# A nanobody interface on Arabidopsis RRP4

The target was exosome complex component RRP4 homolog (RRP4) from Arabidopsis thaliana, a subunit of the RNA-degrading exosome. The modeled site spanned a helical face and neighboring strands, where hydrophobic side chains lay among basic ones.

Target sequence: MVMRKLQLPLSQTQKVRFERAIERLQSLSSSANSDASVIVTDSIPVNHDDAFLKGHGTSEVDGELLATVCGVVERVDKLVYVRTLRARYKPEVGDIVVGRVIEVAQKRWRVELNFNQDGVLMLSSMNMPDGIQRRRTSVDELNMRNIFVEHDVVCAEVRNFQHDGSLQLQARSQKYGKLEKGQLLKVDPYLVKRSKHHFHYVESLGIDLIIGCNGFIWVGEHVEVRDPMAIDDQKDEEMISSSSTGKEQSHIPLETRQTICRIGNAIRVLSNLGFTVTLEVIMETVNLSNSKNIDIHDMLGSEFHVVVAENEAERRRTKRKK

Starting nanobody (VHH): QVQLVESGGGLVQAGGSLRLSCAASGRTFSYYGMAWFRRAPGKEREFVAAITWSGDSTFYTDSVKGRFTISRDHAKNTVSLQMNSLRPEDTAVYYCAAQSYYLEDYSEYDYWGQGTRVTVSA

Co-folded model of the target and the binder:
Amino acid sequence: MVMRKLQLPLSQTQKVRFERAIERLQSLSSSANSDASVIVTDSIPVNHDDAFLKGHGTSEVDGELLATVCGVVERVDKLVYVRTLRARYKPEVGDIVVGRVIEVAQKRWRVELNFNQDGVLMLSSMNMPDGIQRRRTSVDELNMRNIFVEHDVVCAEVRNFQHDGSLQLQARSQKYGKLEKGQLLKVDPYLVKRSKHHFHYVESLGIDLIIGCNGFIWVGEHVEVRDPMAIDDQKDEEMISSSSTGKEQSHIPLETRQTICRIGNAIRVLSNLGFTVTLEVIMETVNLSNSKNIDIHDMLGSEFHVVVAENEAERRRTKRKK
Amino acid sequence: QVQLVESGGGLVQAGGSLRLSCAASGRTFSYYGMAWFRRAPGKEREFVAAITWSGDSTFYTDSVKGRFTISRDHAKNTVSLQMNSLRPEDTAVYYCAAQSYYLEDYSEYDYWGQGTRVTVSA
Repeated sequence: MVMRKLQLPLSQTQKVRFERAIERLQSLSSSANSDASVIVTDSIPVNHDDAFLKGHGTSEVDGELLATVCGVVERVDKLVYVRTLRARYKPEVGDIVVGRVIEVAQKRWRVELNFNQDGVLMLSSMNMPDGIQRRRTSVDELNMRNIFVEHDVVCAEVRNFQHDGSLQLQARSQKYGKLEKGQLLKVDPYLVKRSKHHFHYVESLGIDLIIGCNGFIWVGEHVEVRDPMAIDDQKDEEMISSSSTGKEQSHIPLETRQTICRIGNAIRVLSNLGFTVTLEVIMETVNLSNSKNIDIHDMLGSEFHVVVAENEAERRRTKRKK
Repeated sequence: QVQLVESGGGLVQAGGSLRLSCAASGRTFSYYGMAWFRRAPGKEREFVAAITWSGDSTFYTDSVKGRFTISRDHAKNTVSLQMNSLRPEDTAVYYCAAQSYYLEDYSEYDYWGQGTRVTVSA
């Protein structure tokens, strides 16, 4: 499934290695759980002794349950169905999401999230931890472009569903807001699992990683979050307004840019292979690229995709042996 | 390192079309952020068009929107600029540029081609 979209030029030996790794992964997954990816005509394992109900994306041929669409096999009681890989983001209240601003409107921004409708971030929903207000004036509305403009990448939380089907977003914590000095990566939402921790700081590399529930992932230079609970003997005499109009944004240290790009390419490779994207797997893929002395720009080549698939098959085999 | 080589420039009458091509050599470059810039006689180099490394987003300066199309071919390691409805003010040397370490808010380009001349006669 993913391989057809990749159109990677594989040598004969690379094809054999890759197919072997994929077969191992499929064998390991078919005995395990509902997260197994399938492509059209893949066999879906079922207990012959138990009754089961055929759901969406399945068909029974000669006593064998086959996938009729590409996706992830899910099992609910006796029902077996395939959730398609191209399924759009299915929001839940409280989800951490990453998105791109597509419109600056009156008192609000519209944000693209890979959902049926845009996300809506109201001016009043920003930096208002208790609802007590900042006075919103015509000047504040005119200054909205100083906060976000079209194409900016933002992190926010799903607050509610609007009557018209759009998502109401909020950014009432310092960890939300505009994301700078990094990359936005878009993976299919099924590759991301909801967890308690979507914000990650890779301290050894000085990198922030935000894994949005919508499959949008941010990798960027670490931004220190000011902790209001810290002892405040450093008075904030400053508020020195740096020119926040993008002047500093064009200069990022080379080592930091290289690190961000290597992590981003690891995510791209994992996404291309259809693997669940977690901090652990991302960093293992990065480490693998370094141990194989693979240049950042070669990470998207055929050999590294094969190497990553082989490594994942070995990692899962080792876990199963326990 | 990457070397960028432009081709496809030439002389064309107003209203005509040209297709510029930029090939990367020396190293695979298919997944870099790519852009076209131009420098008209007596003017500073200006942005024309850009395409993200995945090819899923394109950006254009206002004066060329609807007339120019940037595209890329990952298999050939090339990026192209289709220029339609050319005007005399489009006369310039056109440069291909690349960002080797692409970031969303990073606007500097690390590699530049030598340029290809486009002349649009009235």

All structures were computed, so every effect on binding is a prediction rather than a measurement. Numbering runs sequentially along each chain, and all swaps were in the binder.

## CDR2 and CDR3 across the site

The first mutant combined F59Y, Y102W and E104F. Binder Phe59 had rested on target His151, Tyr102 had made a backbone hydrogen bond to target Gln183, and Glu104 had formed a salt bridge with target Arg100. The predicted effect was neutral. Tyr59 and Trp102 added packing, while Phe104 met target His151, Asp152, Val153 and Trp218, perhaps offsetting the lost salt bridge.

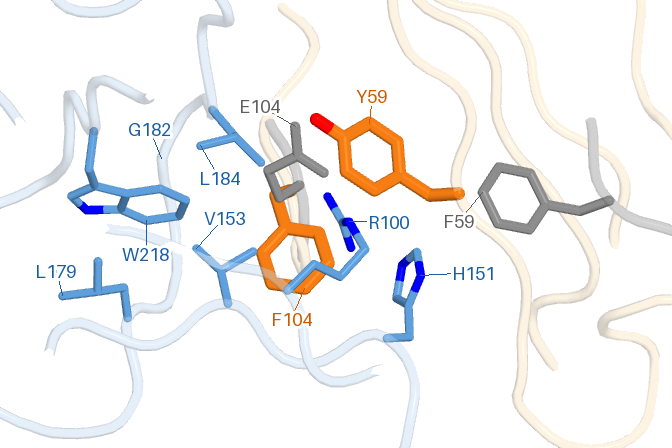
E104F and F59Y near target Arg100, His151 and Trp218, with old side chains gray, new ones orange and target residues blue. These views use one predicted model apiece and draw its polar contacts as dashes; the text goes by what most predictions agree on, which may be fewer bonds.

Next came W53D with Y101N. Trp53 had contacted target Asn265, Arg268 and Leu300, and Tyr101 had touched target Leu254, Arg257, Gln258, Cys261 and His297. A large predicted loss followed, with no reliable placement of the binder. Asparagine probably could not replace the broad packing of Tyr101, though neither swap was tested alone.

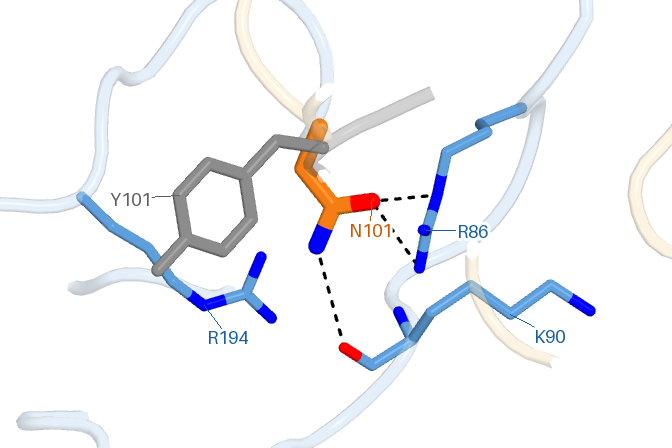
Y101N, with the old binder overlaid on the new pose, near target Arg86, Lys90 and Arg194.

Y102W and E104F returned with Y106P, which replaced a tyrosine touching target Ser250 and hydrogen-bonding to target Arg257. The predicted effect was strongly negative, and the binding mode became uncertain. Since the other two swaps had been tolerated, proline was the likely cause, through lost contacts or a distorted loop.

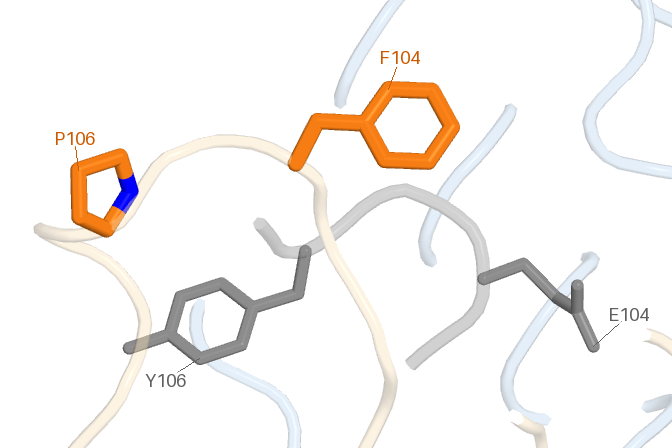
E104F and Y106P, with the old binder overlaid on the new pose.

The same pair was then joined by D105G, removing an aspartate close to the like-charged target Glu180. Predicted binding was about unchanged. Phe104 lay against target Val153, Leu184 and Trp218, while Gly105 only grazed the surface. Any relief of repulsion may have been canceled by lost polar bonds. The starting nanobody remained the best design so far.

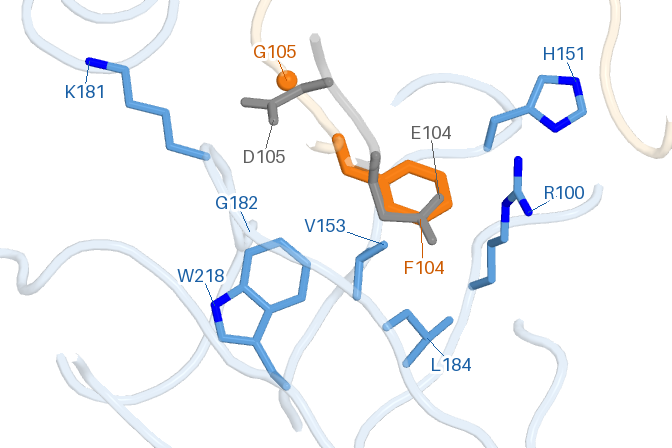
E104F and D105G near target Val153, Lys181, Leu184 and Trp218.

Another mutant paired S54E with Y102W. Ser54 had lacked a steady partner, and Tyr102 had offered only its backbone bond. The result was a predicted gain, and both swaps were carried forward. Glu54 reached target Arg268, and Trp102 added packing on target Gln183, so complementary charge, a larger ring or both may have helped.

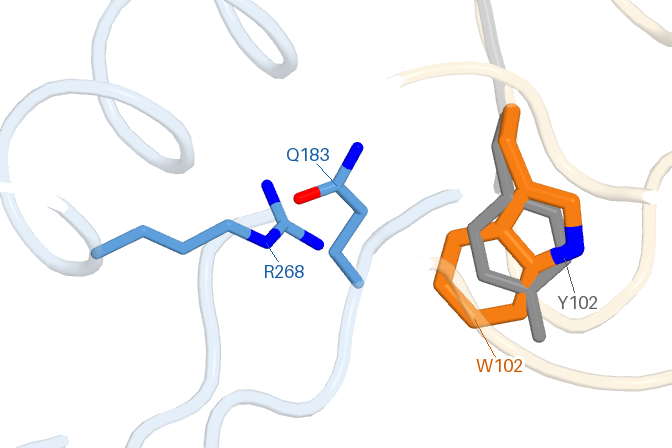
Y102W with target Gln183 and Arg268.

S57Y, S100E, D105G and S107D were added together. Ser57 had brushed target Arg100 and Lys186, Ser100 had made a backbone bond to target His297, Asp105 had contacted target Glu180 and Lys181, and Ser107 had no steady contact. The predicted effect was positive, making this the best design so far.

Tyr57 packed against both basic residues and hydrogen-bonded to target Lys186, Glu100 leaned on target His297, and Gly105 and Asp107 made no lasting contact. Better packing and less repulsion were plausible reasons, but no single swap could be credited.

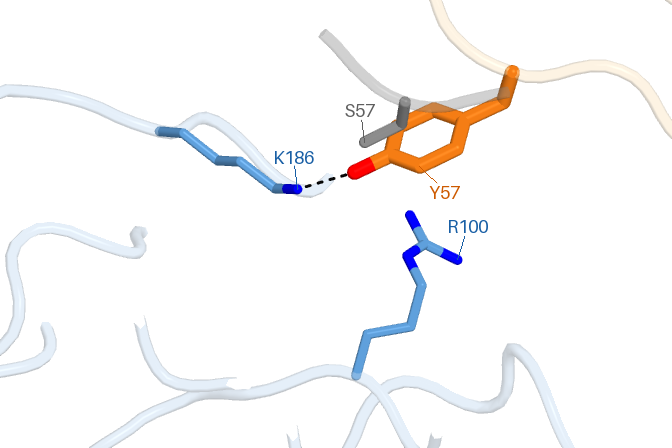
S57Y beside target Arg100 and Lys186.

## Binder position 100 and the strand contacts

F59Y and E100A changed Phe59, by then without a steady partner, and Glu100, which lay on target His297. Neither a predicted gain nor a loss emerged. Tyr59 touched target His151, and Ala100 made a backbone bond to target His297, suggesting that the glutamate side chain was dispensable.

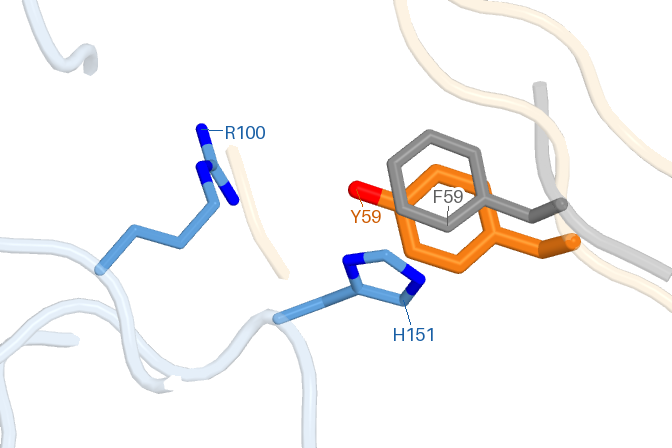
F59Y beside target Arg100 and His151.

F59Y, E100S and E104F altered the same two residues plus Glu104, still paired with target Arg100. The predicted effect was again neutral. Tyr59 found no stable partner, Ser100 made a backbone bond to target His297, and Phe104 covered target Val153 and Trp218, apparently an even trade of charge pairing for packing.

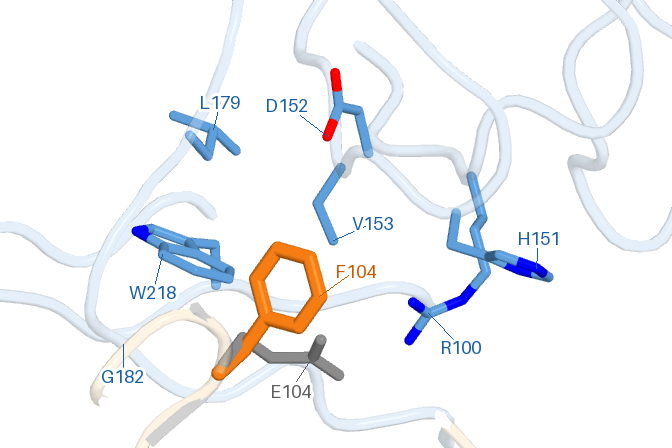
E104F among target Arg100, Val153 and Trp218.

E100P alone replaced the glutamate resting on target His297. It brought a large predicted loss. Pro100 made a backbone bond to target Arg257, while binder Tyr31 shifted and Tyr101 lost its hydrogen bond to target Gln258. Because alanine and serine had been tolerated, proline's rigid backbone and missing amide hydrogen were likelier causes than the lost charge.

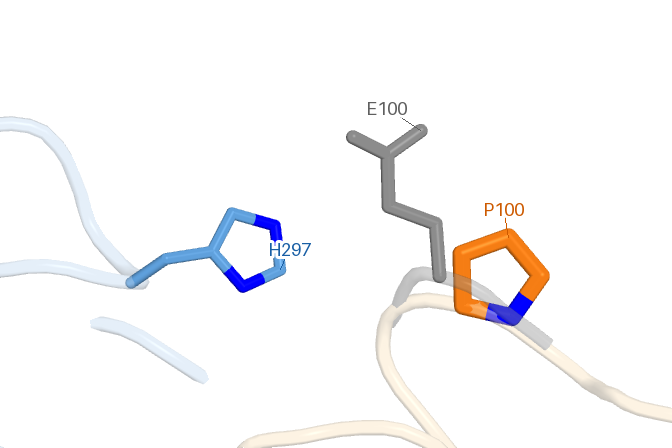
E100P beside target His297.

F59Y, E100Q and E104F revisited the unpartnered Phe59 and the glutamates contacting target His297 and Arg100. Predicted binding held level, leaving the best design so far unchanged. Tyr59 hydrogen-bonded to target Arg100, Gln100 met target Leu254 and Arg257, and Phe104 occupied the hydrophobic strand patch. Contacts lost by binder Tyr32 and Trp53 may have balanced these additions.

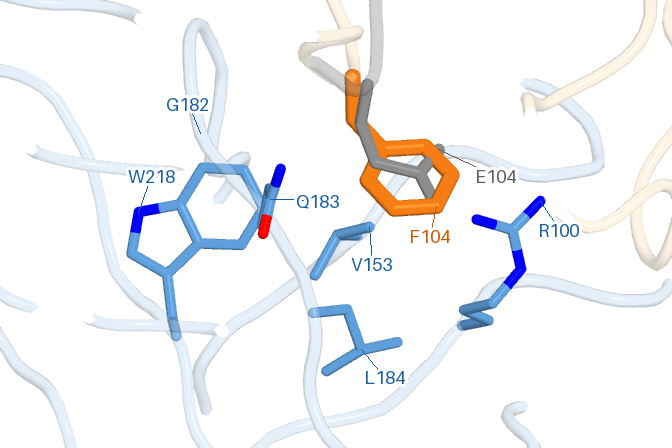
E104F near target Val153, Gln183, Leu184 and Trp218.

## CDR2 and the CDR3 tip

Y57Q and L103Q replaced the tyrosine on target Arg100 and Lys186 and the leucine among target Lys181, Gly182, Arg257 and Ile260. The predicted effect was slightly negative. Gln57 kept both partners, and Gln103 contacted target Ile252, Arg257 and Ile260. Each formed a hydrogen bond, which perhaps fell short of repaying the lost nonpolar surface.

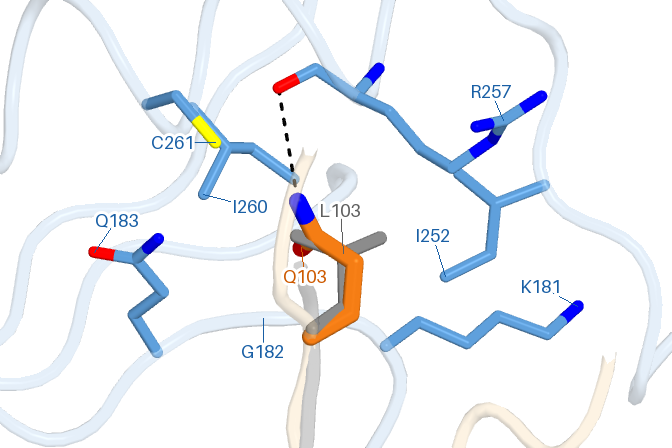
L103Q among target Lys181, Ile252, Arg257 and Ile260.

W53D and E104F removed the tryptophan on target Arg268 and Leu300 and the glutamate paired with target Arg100. The mutant showed a large predicted gain and became the best design so far. Phe104 packed against target Val153, Leu184 and Trp218, retaining backbone bonds to target Lys181 and Gly182. Asp53 had no steady contact, but binder Tyr31 gained target Cys261 and Asn265 as partners.

Earlier mutants containing E104F had not improved, so removing the bulky tryptophan may have let the loops settle around the new packing. The swaps were not separated, however, and the contacts did not fully explain the size of the gain.

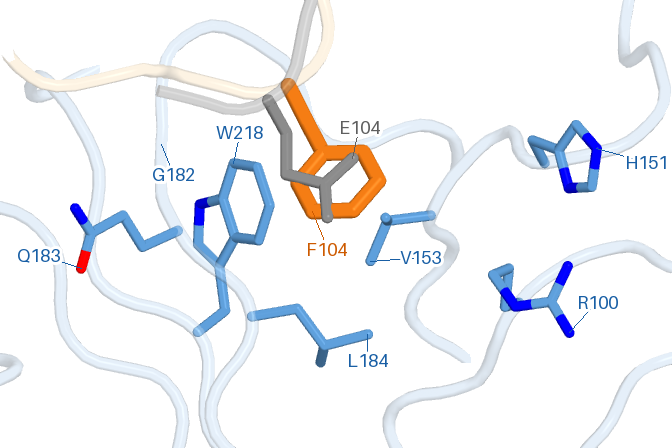
E104F with target Val153, Gly182, Leu184 and Trp218.

## The helical face and target His151

Y31T shortened a CDR1 residue that had touched target Cys261, Ile296 and His297 and hydrogen-bonded to target Asn265. This gave a predicted loss. Thr31 still contacted target Cys261 and bonded to target His297, but probably lacked the reach to span the whole patch.

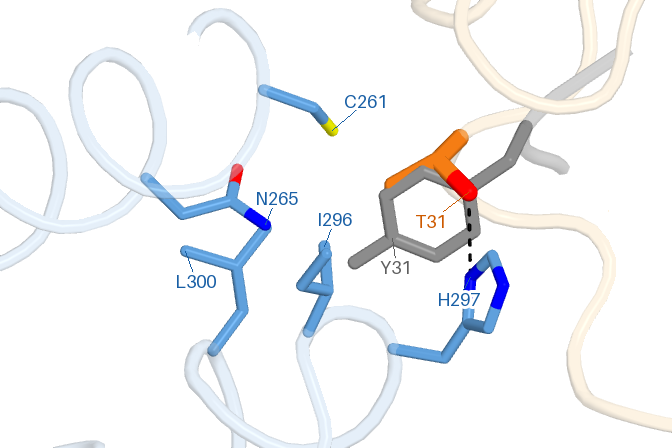
Y31T near target Cys261, Asn265, Ile296 and His297.

E100Q removed the charge from a residue that now lay on target Leu254, with a backbone bond to target Arg257. The predicted effect was negligible, and the swap was not kept. Gln100 preserved both contacts, implying that charge mattered little here.

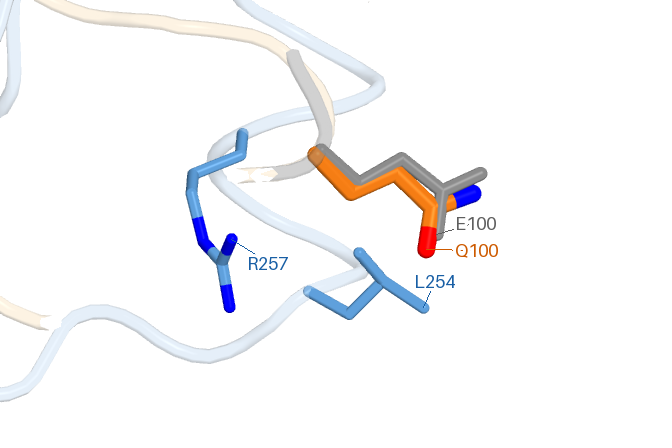
E100Q beside target Leu254 and Arg257.

F59Y, on its own, added a hydroxyl to the ring resting on target His151. The predicted effect was negative. Tyr59 kept that contact, while binder Tyr31 and Tyr101 lost hydrogen bonds on the helical face. Local contacts did not explain the loss, and earlier neutral combinations containing F59Y suggested that it depended on context.

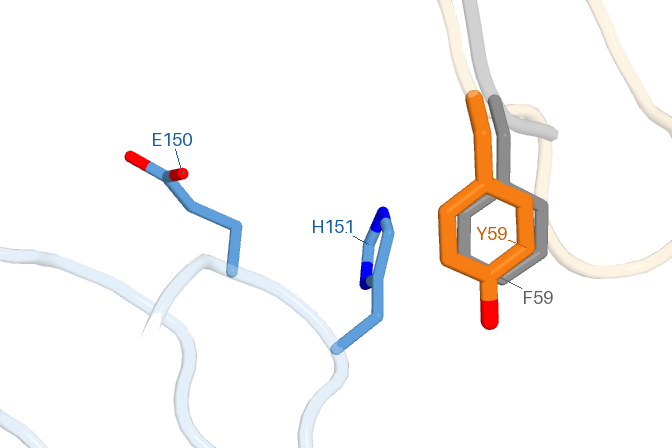
F59Y beside target Glu150 and His151.

## The whole interface

The best design overall carried W53D, S54E, S57Y, S100E, Y102W, E104F, D105G and S107D. It showed a large predicted gain over the start, with a confidently modeled interface.

Final sequence: QVQLVESGGGLVQAGGSLRLSCAASGRTFSYYGMAWFRRAPGKEREFVAAITDEGDYTFYTDSVKGRFTISRDHAKNTVSLQMNSLRPEDTAVYYCAAQEYWLFGYDEYDYWGQGTRVTVSA

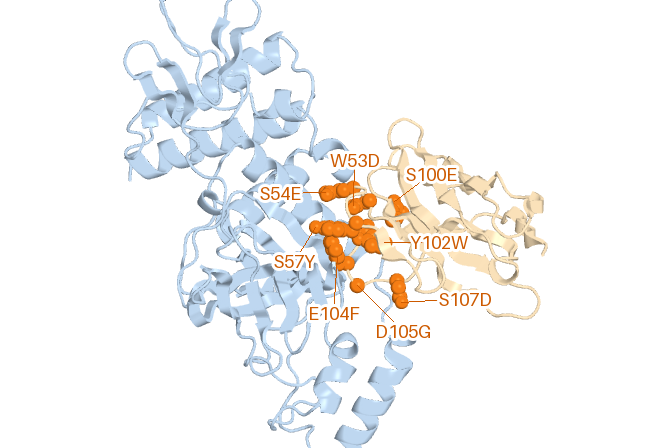
The final complex, with the target pale blue, the binder pale orange and side chains that differ from the start as orange spheres.

The predictions favored a CDR3 bridging both halves of the site: aromatic Tyr101 and Tyr106 around target Arg257, nonpolar Leu103 against target Ile260, and Phe104 on target Val153, Leu184 and Trp218, with its backbone bonded to the strand edge. Binder Asp110 added a salt bridge to target Arg257.

Around that core, they favored the long Tyr31 on the helices and phenylalanine at binder position 59. Acidic Glu54 by target Arg268, aromatic Tyr57 by target Lys186 and the smaller Asp53 were also favored, though, like Phe104, only as parts of combinations. Binder position 100 accepted several side chains.

The predictions argued against proline at binder position 100, threonine at 31 and, in the final setting, tyrosine at 59. Combined swaps also cautioned against proline at 106, a small polar residue at 101 and, more mildly, glutamines at 57 and 103.